# A minibinder against an Ipomoea MIF homolog

The binder covered a surface where a helix lies beside an exposed β-strand on the target, a macrophage migration inhibitory factor homolog from Ipomoea. All structures here were modeled, and every effect on binding is a prediction drawn from them.

Target sequence: MPCLDISTNVNLEGVDVDSFFREATTAVANITGKPEKSVMVVLKGSATITLRGNKEPAALGEVLSIGSMNSEVKSDLISSISSILDNHFSIPRARFFLKVYDNSLATRLSRM

Starting binder, 79 residues: DSLSKLITYKNEEERKKIVKRLNELSKDYSIKIKKKNKKDVFVEAEPKSESLSIESLFIEVEEKLKDLDVEIATQLDIN

In silico complex, binder last:
């Protein structure tokens, strides 16, 4: 079950978050090759975040995926999610950090 | 662990500078650079030795690119 968890210091009051959830769910599903019904997206606004010593708009994202993630999937994730956050919340791509976790058994065995 | 960057550049001259400067780090870091699309390059990097850290890599990449007019999204790959 892919899970995208986003924390941002942007105030989401009055923002059309339904459009964000719809677009983010579709993007994660397409990139990971999973059905949309298996995707979870979490969005936390008004968090306290500093990056490079200031509180300008920023976001921290985490992606958990079941299965191996190759370089193409990883590049698609950062490219698509950063674009979606910029378009919906005006978060500059340079102020978005994405942590990507690959917890598949096959991936763990390949590192042994 | 490895560090990835999605770097958005404005023109081909800037892309060539990115590639040249990041390859200067290849003695100490394993660096893979590929063109993602017309305006983006995707960089994957990790330290070659235990005496180097992801933090040192992050700092050195930032220093190499600090005077370029580019936009850089950061990804940390945790395995």

The binder's fourth strand paired with target F96–D102, while its other strands faced the helix carrying target S71–S79. Each trial made swaps in the binder and was compared with the reference, the best design up to that point.

## The pairing strand and its surroundings

Trial 1 made T74R and Q75M. Binder T74 had paired with the backbone of target F96 and L98 and touched F97; binder Q75 lay against target K74, I78, L98 and V100. The predicted effect was positive, and both swaps were kept. The arginine lost the F96 bond but reached the backbone of target A94. Methionine kept the glutamine's neighbors and plausibly suited that greasy pocket better, though neither swap was tested alone.

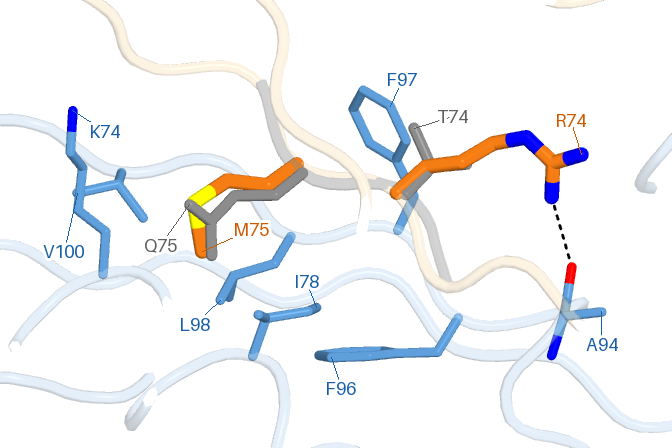
Q75M and T74R with target K74, I78, A94, F96, F97, L98 and V100, showing old side chains in gray, new ones in orange and target residues in blue. Each close-up shows one of several predicted models, with close polar atoms joined by dashes; only those that persist from model to model count as bonds in the text.

Trial 2 paired S53T, at a loop position without steady contact, with I72V, where isoleucine grazed target R93 and A94. The predicted effect came out negative. Neither position changed partners, and a new bond from binder N79 to target R111 did not explain the decline.

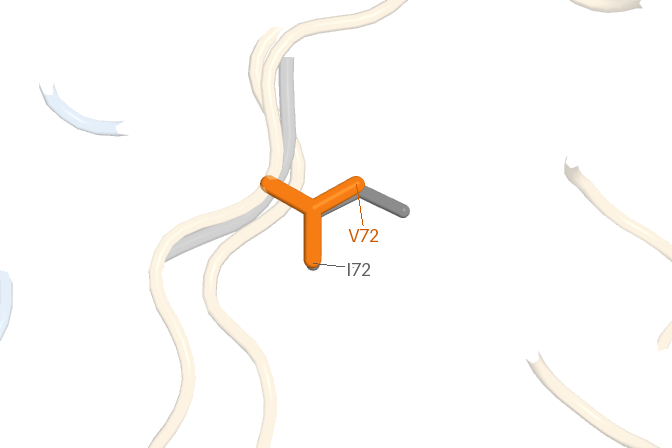
I72V, with no target residue near enough to draw.

Trial 3 combined I72V, at that same glancing contact, with K5F, whose lysine had no lasting partner. The pair had a positive predicted effect and entered the reference. Binder N37 gained a hydrogen bond to target S79, but the phenylalanine made no steady contact, leaving the cause unclear.

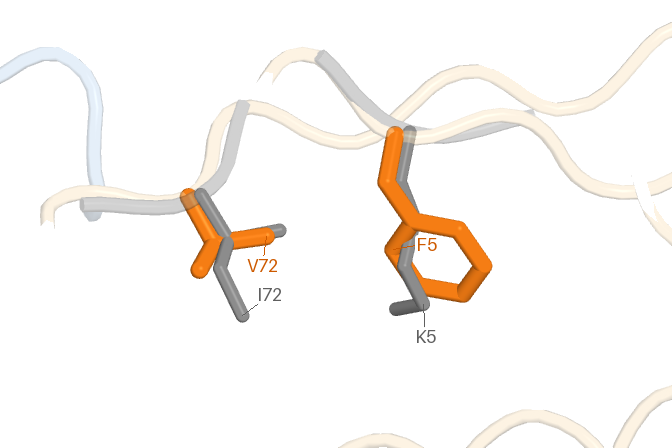
I72V and K5F, with no target residue in drawing range.

Trial 4 tried D40N and R74M. Binder D40 had brushed target S79, and binder R74 had bonded to target A94 and L98, touched F97 and sat near R52. The prediction was negative. Methionine removed the like-charge pairing with R52 but also the A94 bond, and binder N37 let go of S79; the lost bonds may have mattered more.

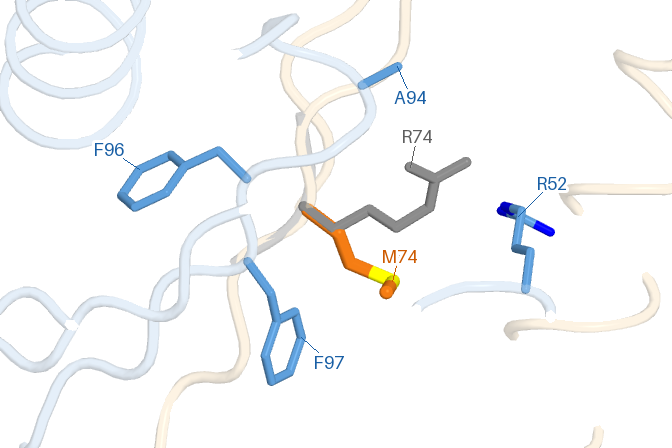
R74M beside target R52, A94, F96 and F97.

In trial 5 came D40S, F58P and E71A. Binder D40 skimmed target S79, binder F58 by now had no steady partner, and binder E71 touched target A94 and hydrogen-bonded to the R93 backbone. Together they had a negative predicted effect. Alanine could not make that bond, the N37 bond also went, and proline may have strained the binder's second helix.

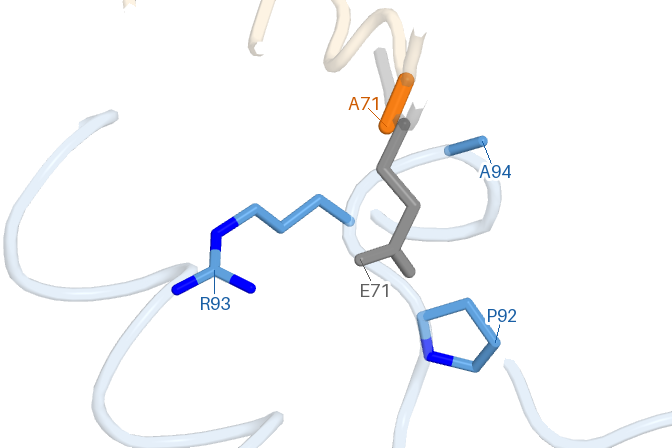
E71A near target P92, R93 and A94.

## Around target K74

Trial 6 introduced S4D, L52F and F58H, all at positions without steady target contact. The predicted effect was positive, so all three were carried forward. Binder D4 formed a salt bridge with target K74, joining binder E44 and D77 around that lysine, while the N37 bond disappeared. Added charge pairing is a likely reason, although the two noncontacting swaps may have contributed.

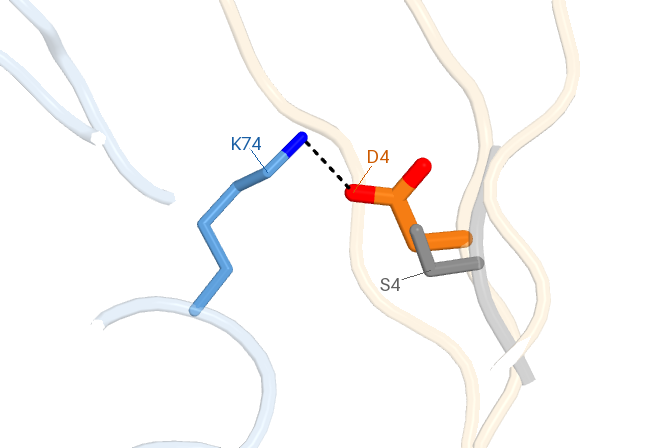
S4D beside target K74.

Trial 7 made E44D and V72Q. Binder E44 had hydrogen-bonded to target S71 and salt-bridged target K74, resting against both; binder V72 grazed target R93 and A94. The predicted effect was strongly negative. The shorter aspartate kept only the salt bridge, suggesting that reach mattered. Glutamine changed no contacts but might have unsettled the strand.

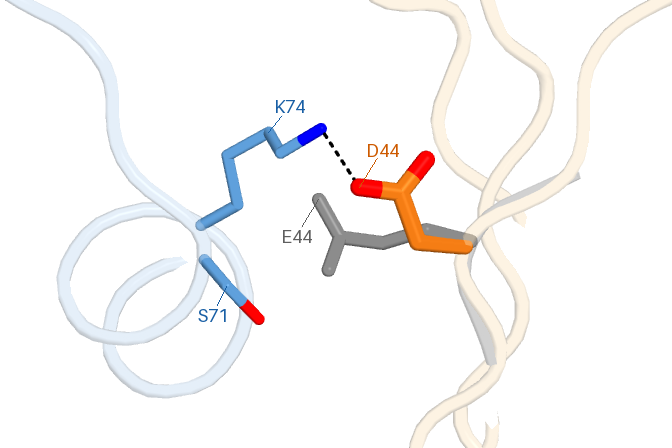
E44D with target S71 and K74.

Trial 8 combined L3S, where leucine brushed target F97, with D4E, where aspartate bridged to target K74. A large negative effect was predicted. Glutamate kept the bridge and leaned on the lysine, but binder E44 and D77 lost some packing, and serine made no steady contact. Crowding around the lysine or loss of the leucine could have been responsible.

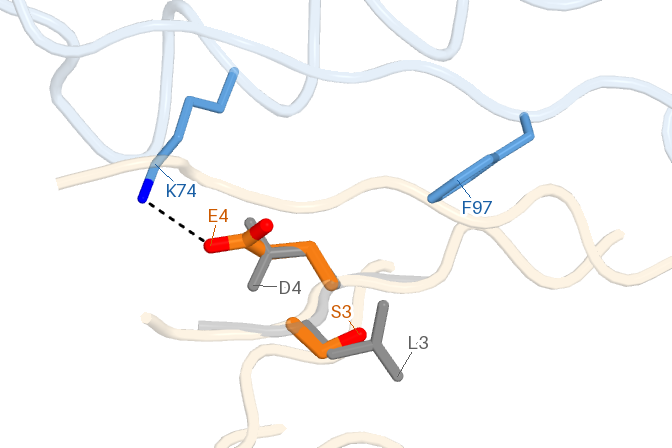
D4E and L3S with target K74 and F97.

## Across the target's sheet and helix

Trial 9 tested R74K and I78L. Binder R74 touched target F97 and paired with L98; binder I78 lay against target K99 and Y101 and paired with V100 and D102. On balance, the predicted effect was negative. The new lysine kept those contacts but sat near positively charged target R52, and leucine lost K99 and D102, perhaps loosening the strand's end.

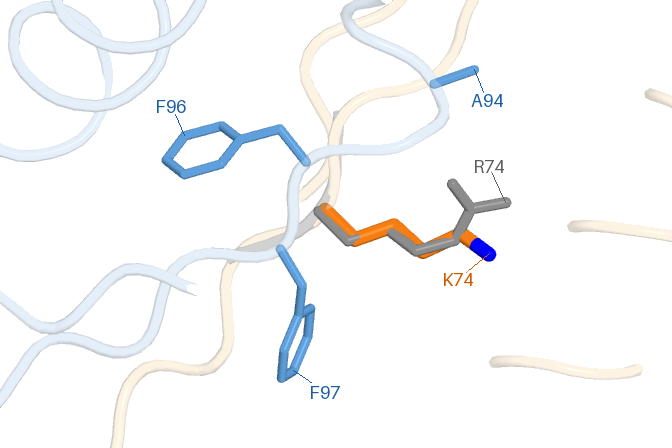
R74K near target A94, F96 and F97.

Trial 10 made L6E and E62K. Binder L6 had rested on target I78 and S79, and binder E62 had salt-bridged target R52. The predicted effect was sharply negative, and the binder could not be placed reliably. Putting charge against an isoleucine and turning an attraction into a repulsion were both plausible causes.

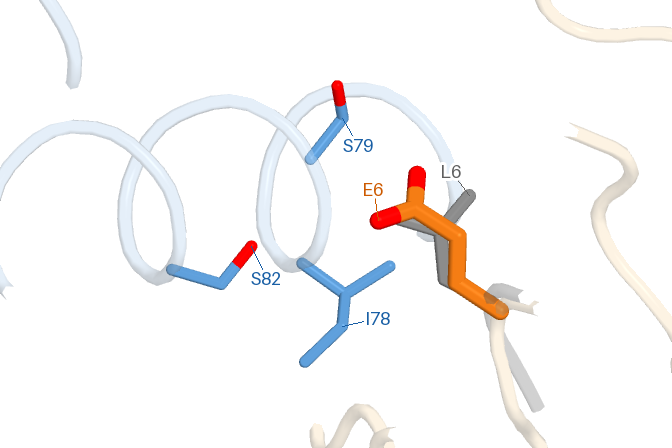
L6E laid onto the earlier design's pose, with target I78, S79 and S82.

Trial 11 brought K34Q, E44D and N79F. Binder K34 and E44 both hydrogen-bonded to target S71, E44 also bridged to target K74, and binder N79 grazed target D102, T107 and R111. The combination was negative in the prediction. Glutamine kept its bond, phenylalanine settled against R111, and binder E46 gained a bridge to that arginine. Aspartate again missed S71, which may have outweighed those gains.

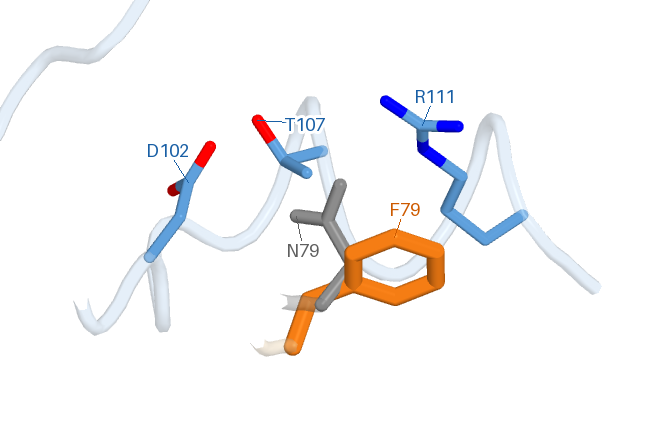
N79F with target D102, T107 and R111.

Trial 12 paired L3V, at the light contact with target F97, and E44P, at the glutamate holding target S71 and K74. The predicted effect was heavily negative. Neither new residue made steady contact, and binder D4 lost its bridge too. Proline removed the acid and probably disturbed its own strand, since it lacks a backbone NH.

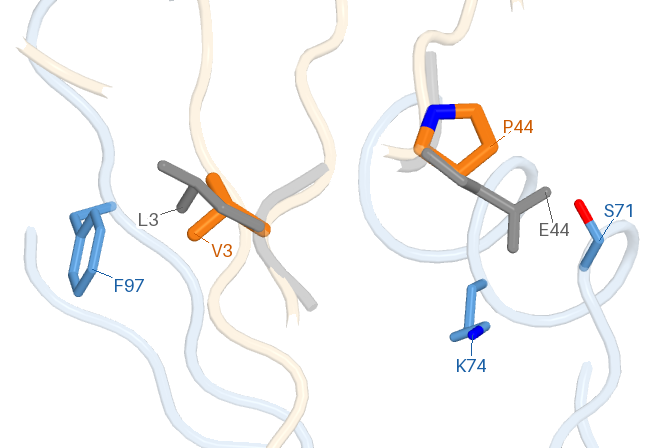
E44P and L3V with target S71, K74 and F97.

Trial 13 tried E62Q and V72W, replacing the salt-bridge partner of target R52 and the valine skimming target R93 and A94. This gave a large negative predicted effect. The bridge vanished, tryptophan gained nothing, and binder A73 slipped off R93. Either the lost charge or the added bulk could account for it.

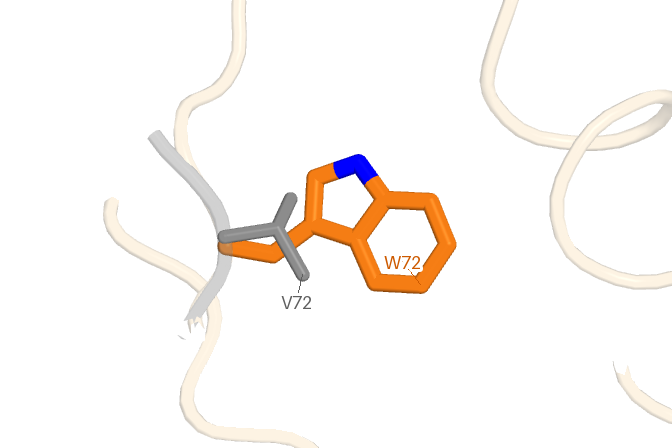
V72W, with no target residue close enough to show.

## Helix contacts and the strand edge

Trial 14 made F42T and L76Y. Binder F42 had covered target K74, S75 and I78; binder L76 touched target F97 and paired with L98 and V100. The predicted effect was severely negative, with no dependable binding arrangement. Threonine probably covered too little of the helix, and tyrosine may have crowded the paired strands.

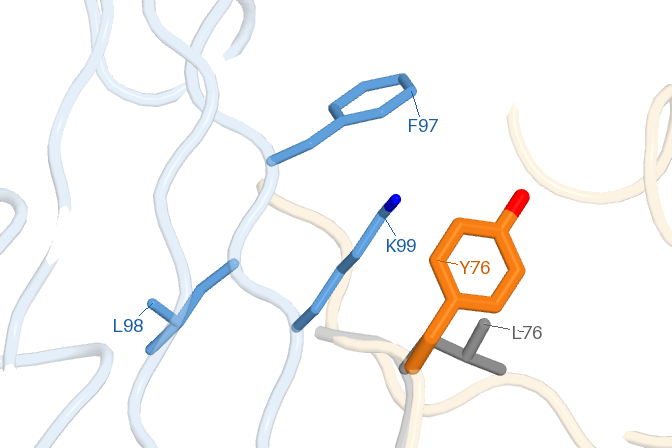
L76Y beside target F97, L98 and K99.

Trial 15 combined V72T and R74I. The valine had brushed target R93 and A94, while the arginine met target F97 and L98. A negative effect was predicted. The contacts stayed the same and offered no explanation.

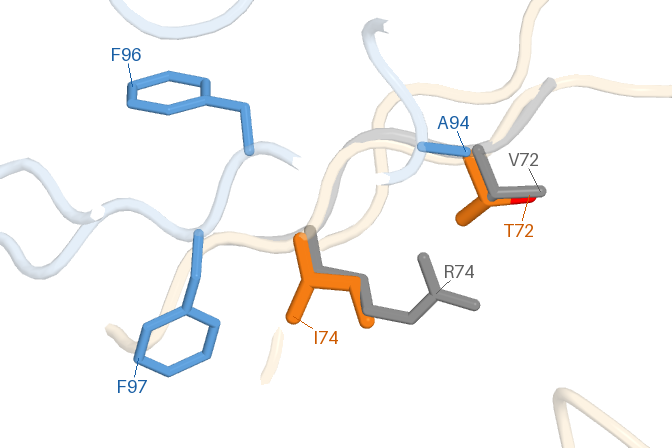
R74I and V72T near target A94, F96 and F97.

Trial 16 tested E44Q and I78R. Binder E44 held target S71 and K74, and binder I78 spanned target K99 through D102. The predicted effect fell on the negative side. Glutamine kept the S71 bond, but the bridges from binder positions 44 and 4 to target K74 were lost. Arginine gave up K99 and D102, as leucine had, so both sites may have contributed.

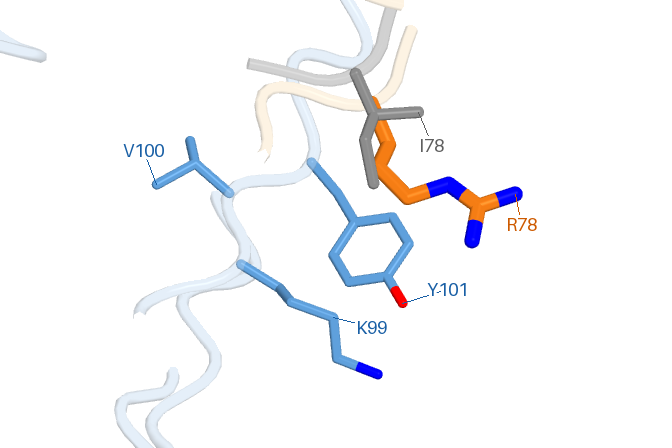
I78R with target K99, V100 and Y101.

Trial 17 made L3F and V72Q, where the old residues lightly touched target F97 and target R93 and A94, respectively. The predicted effect was markedly negative. Phenylalanine found no steady partner and glutamine still only grazed the target. Such small contact changes could not explain it; the binder's own packing may have suffered.

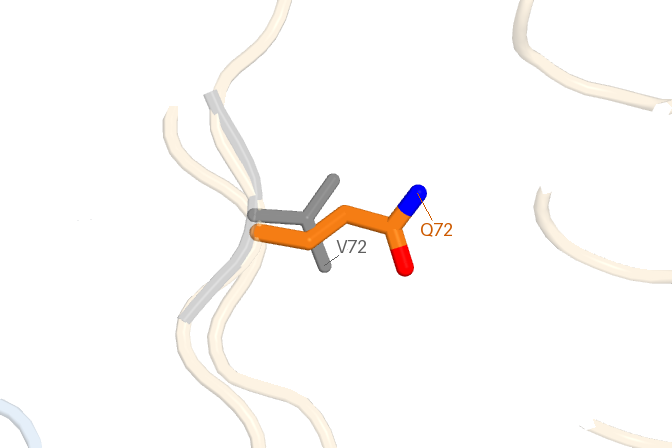
V72Q, with no target residue nearby to draw.

Trial 18 paired L6V with L76I. Binder L6 had lain on target I78 and S79, and binder L76 ran along target F97, L98 and V100. The negative predicted effect was large. Isoleucine kept its contacts and added target K99, but valine lost S79, and binder F42 shifted from target I78 toward S71. The fit against the helix seemed to have loosened.

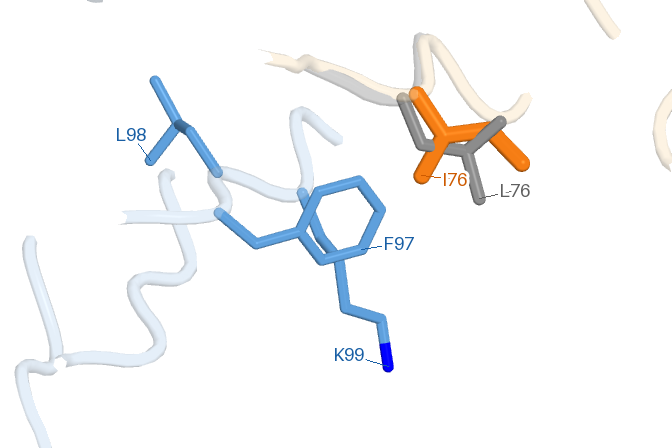
L76I beside target F97, L98 and K99.

Trial 19 combined F42V, E71K and V72A. Binder F42 covered target K74, S75 and I78, while binder E71 bonded to the target R93 backbone and V72 skimmed that loop. The predicted effect was deeply negative, and the binder's placement became uncertain. Shrinking the phenylalanine or putting lysine near an arginine could each have contributed.

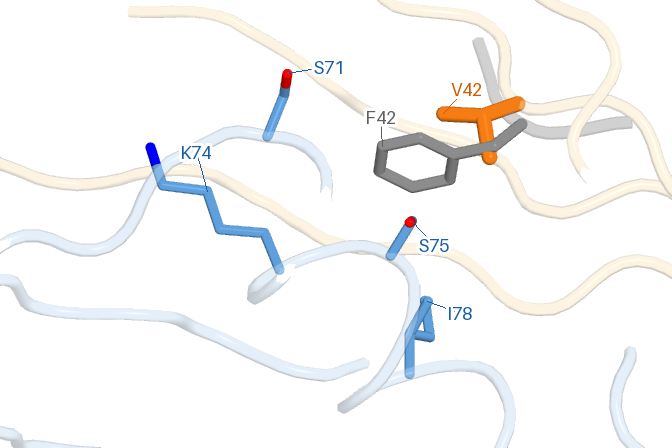
F42V with target S71, K74, S75 and I78.

## The whole interface

The best design came from trial 6 and carried S4D, K5F, L52F, F58H, I72V, T74R and Q75M. Its interface was confidently modeled, and its predicted gain over the start was large.

Final binder: DSLDFLITYKNEEERKKIVKRLNELSKDYSIKIKKKNKKDVFVEAEPKSESFSIESLHIEVEEKLKDLDVEVARMLDIN

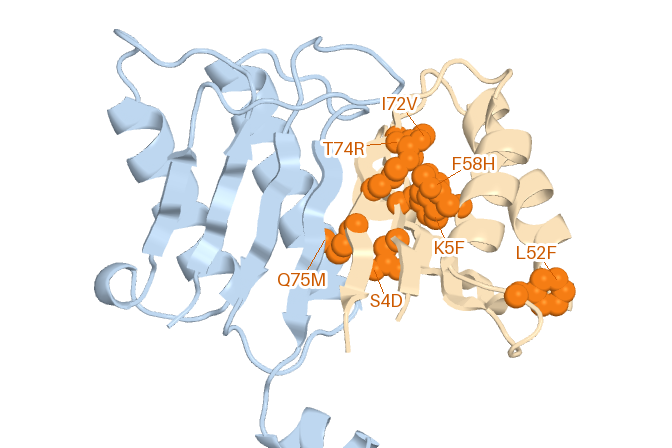
The final complex, with the target pale blue, the binder pale orange and side chains changed from the start as orange spheres.

With swaps always made in groups, preferences at single positions remain inferences. The predictions favored a binder strand paired with target L98–D102, carrying R74, M75, L76 and I78. They favored hydrophobic cover for target I78 from binder L6, F42 and M75, and acids at binder 4, 44 and 77 around target K74, with glutamate at 44 long enough to reach target S71 too. Binder E62 suited target R52, and binder E71 the R93 loop.

They disfavored shrinking binder L6 or F42, removing or reversing those acidic charges, and introducing proline into strands or helices. Designs that replaced binder L3 or V72 also fared worse, so even lightly contacting residues may be worth keeping.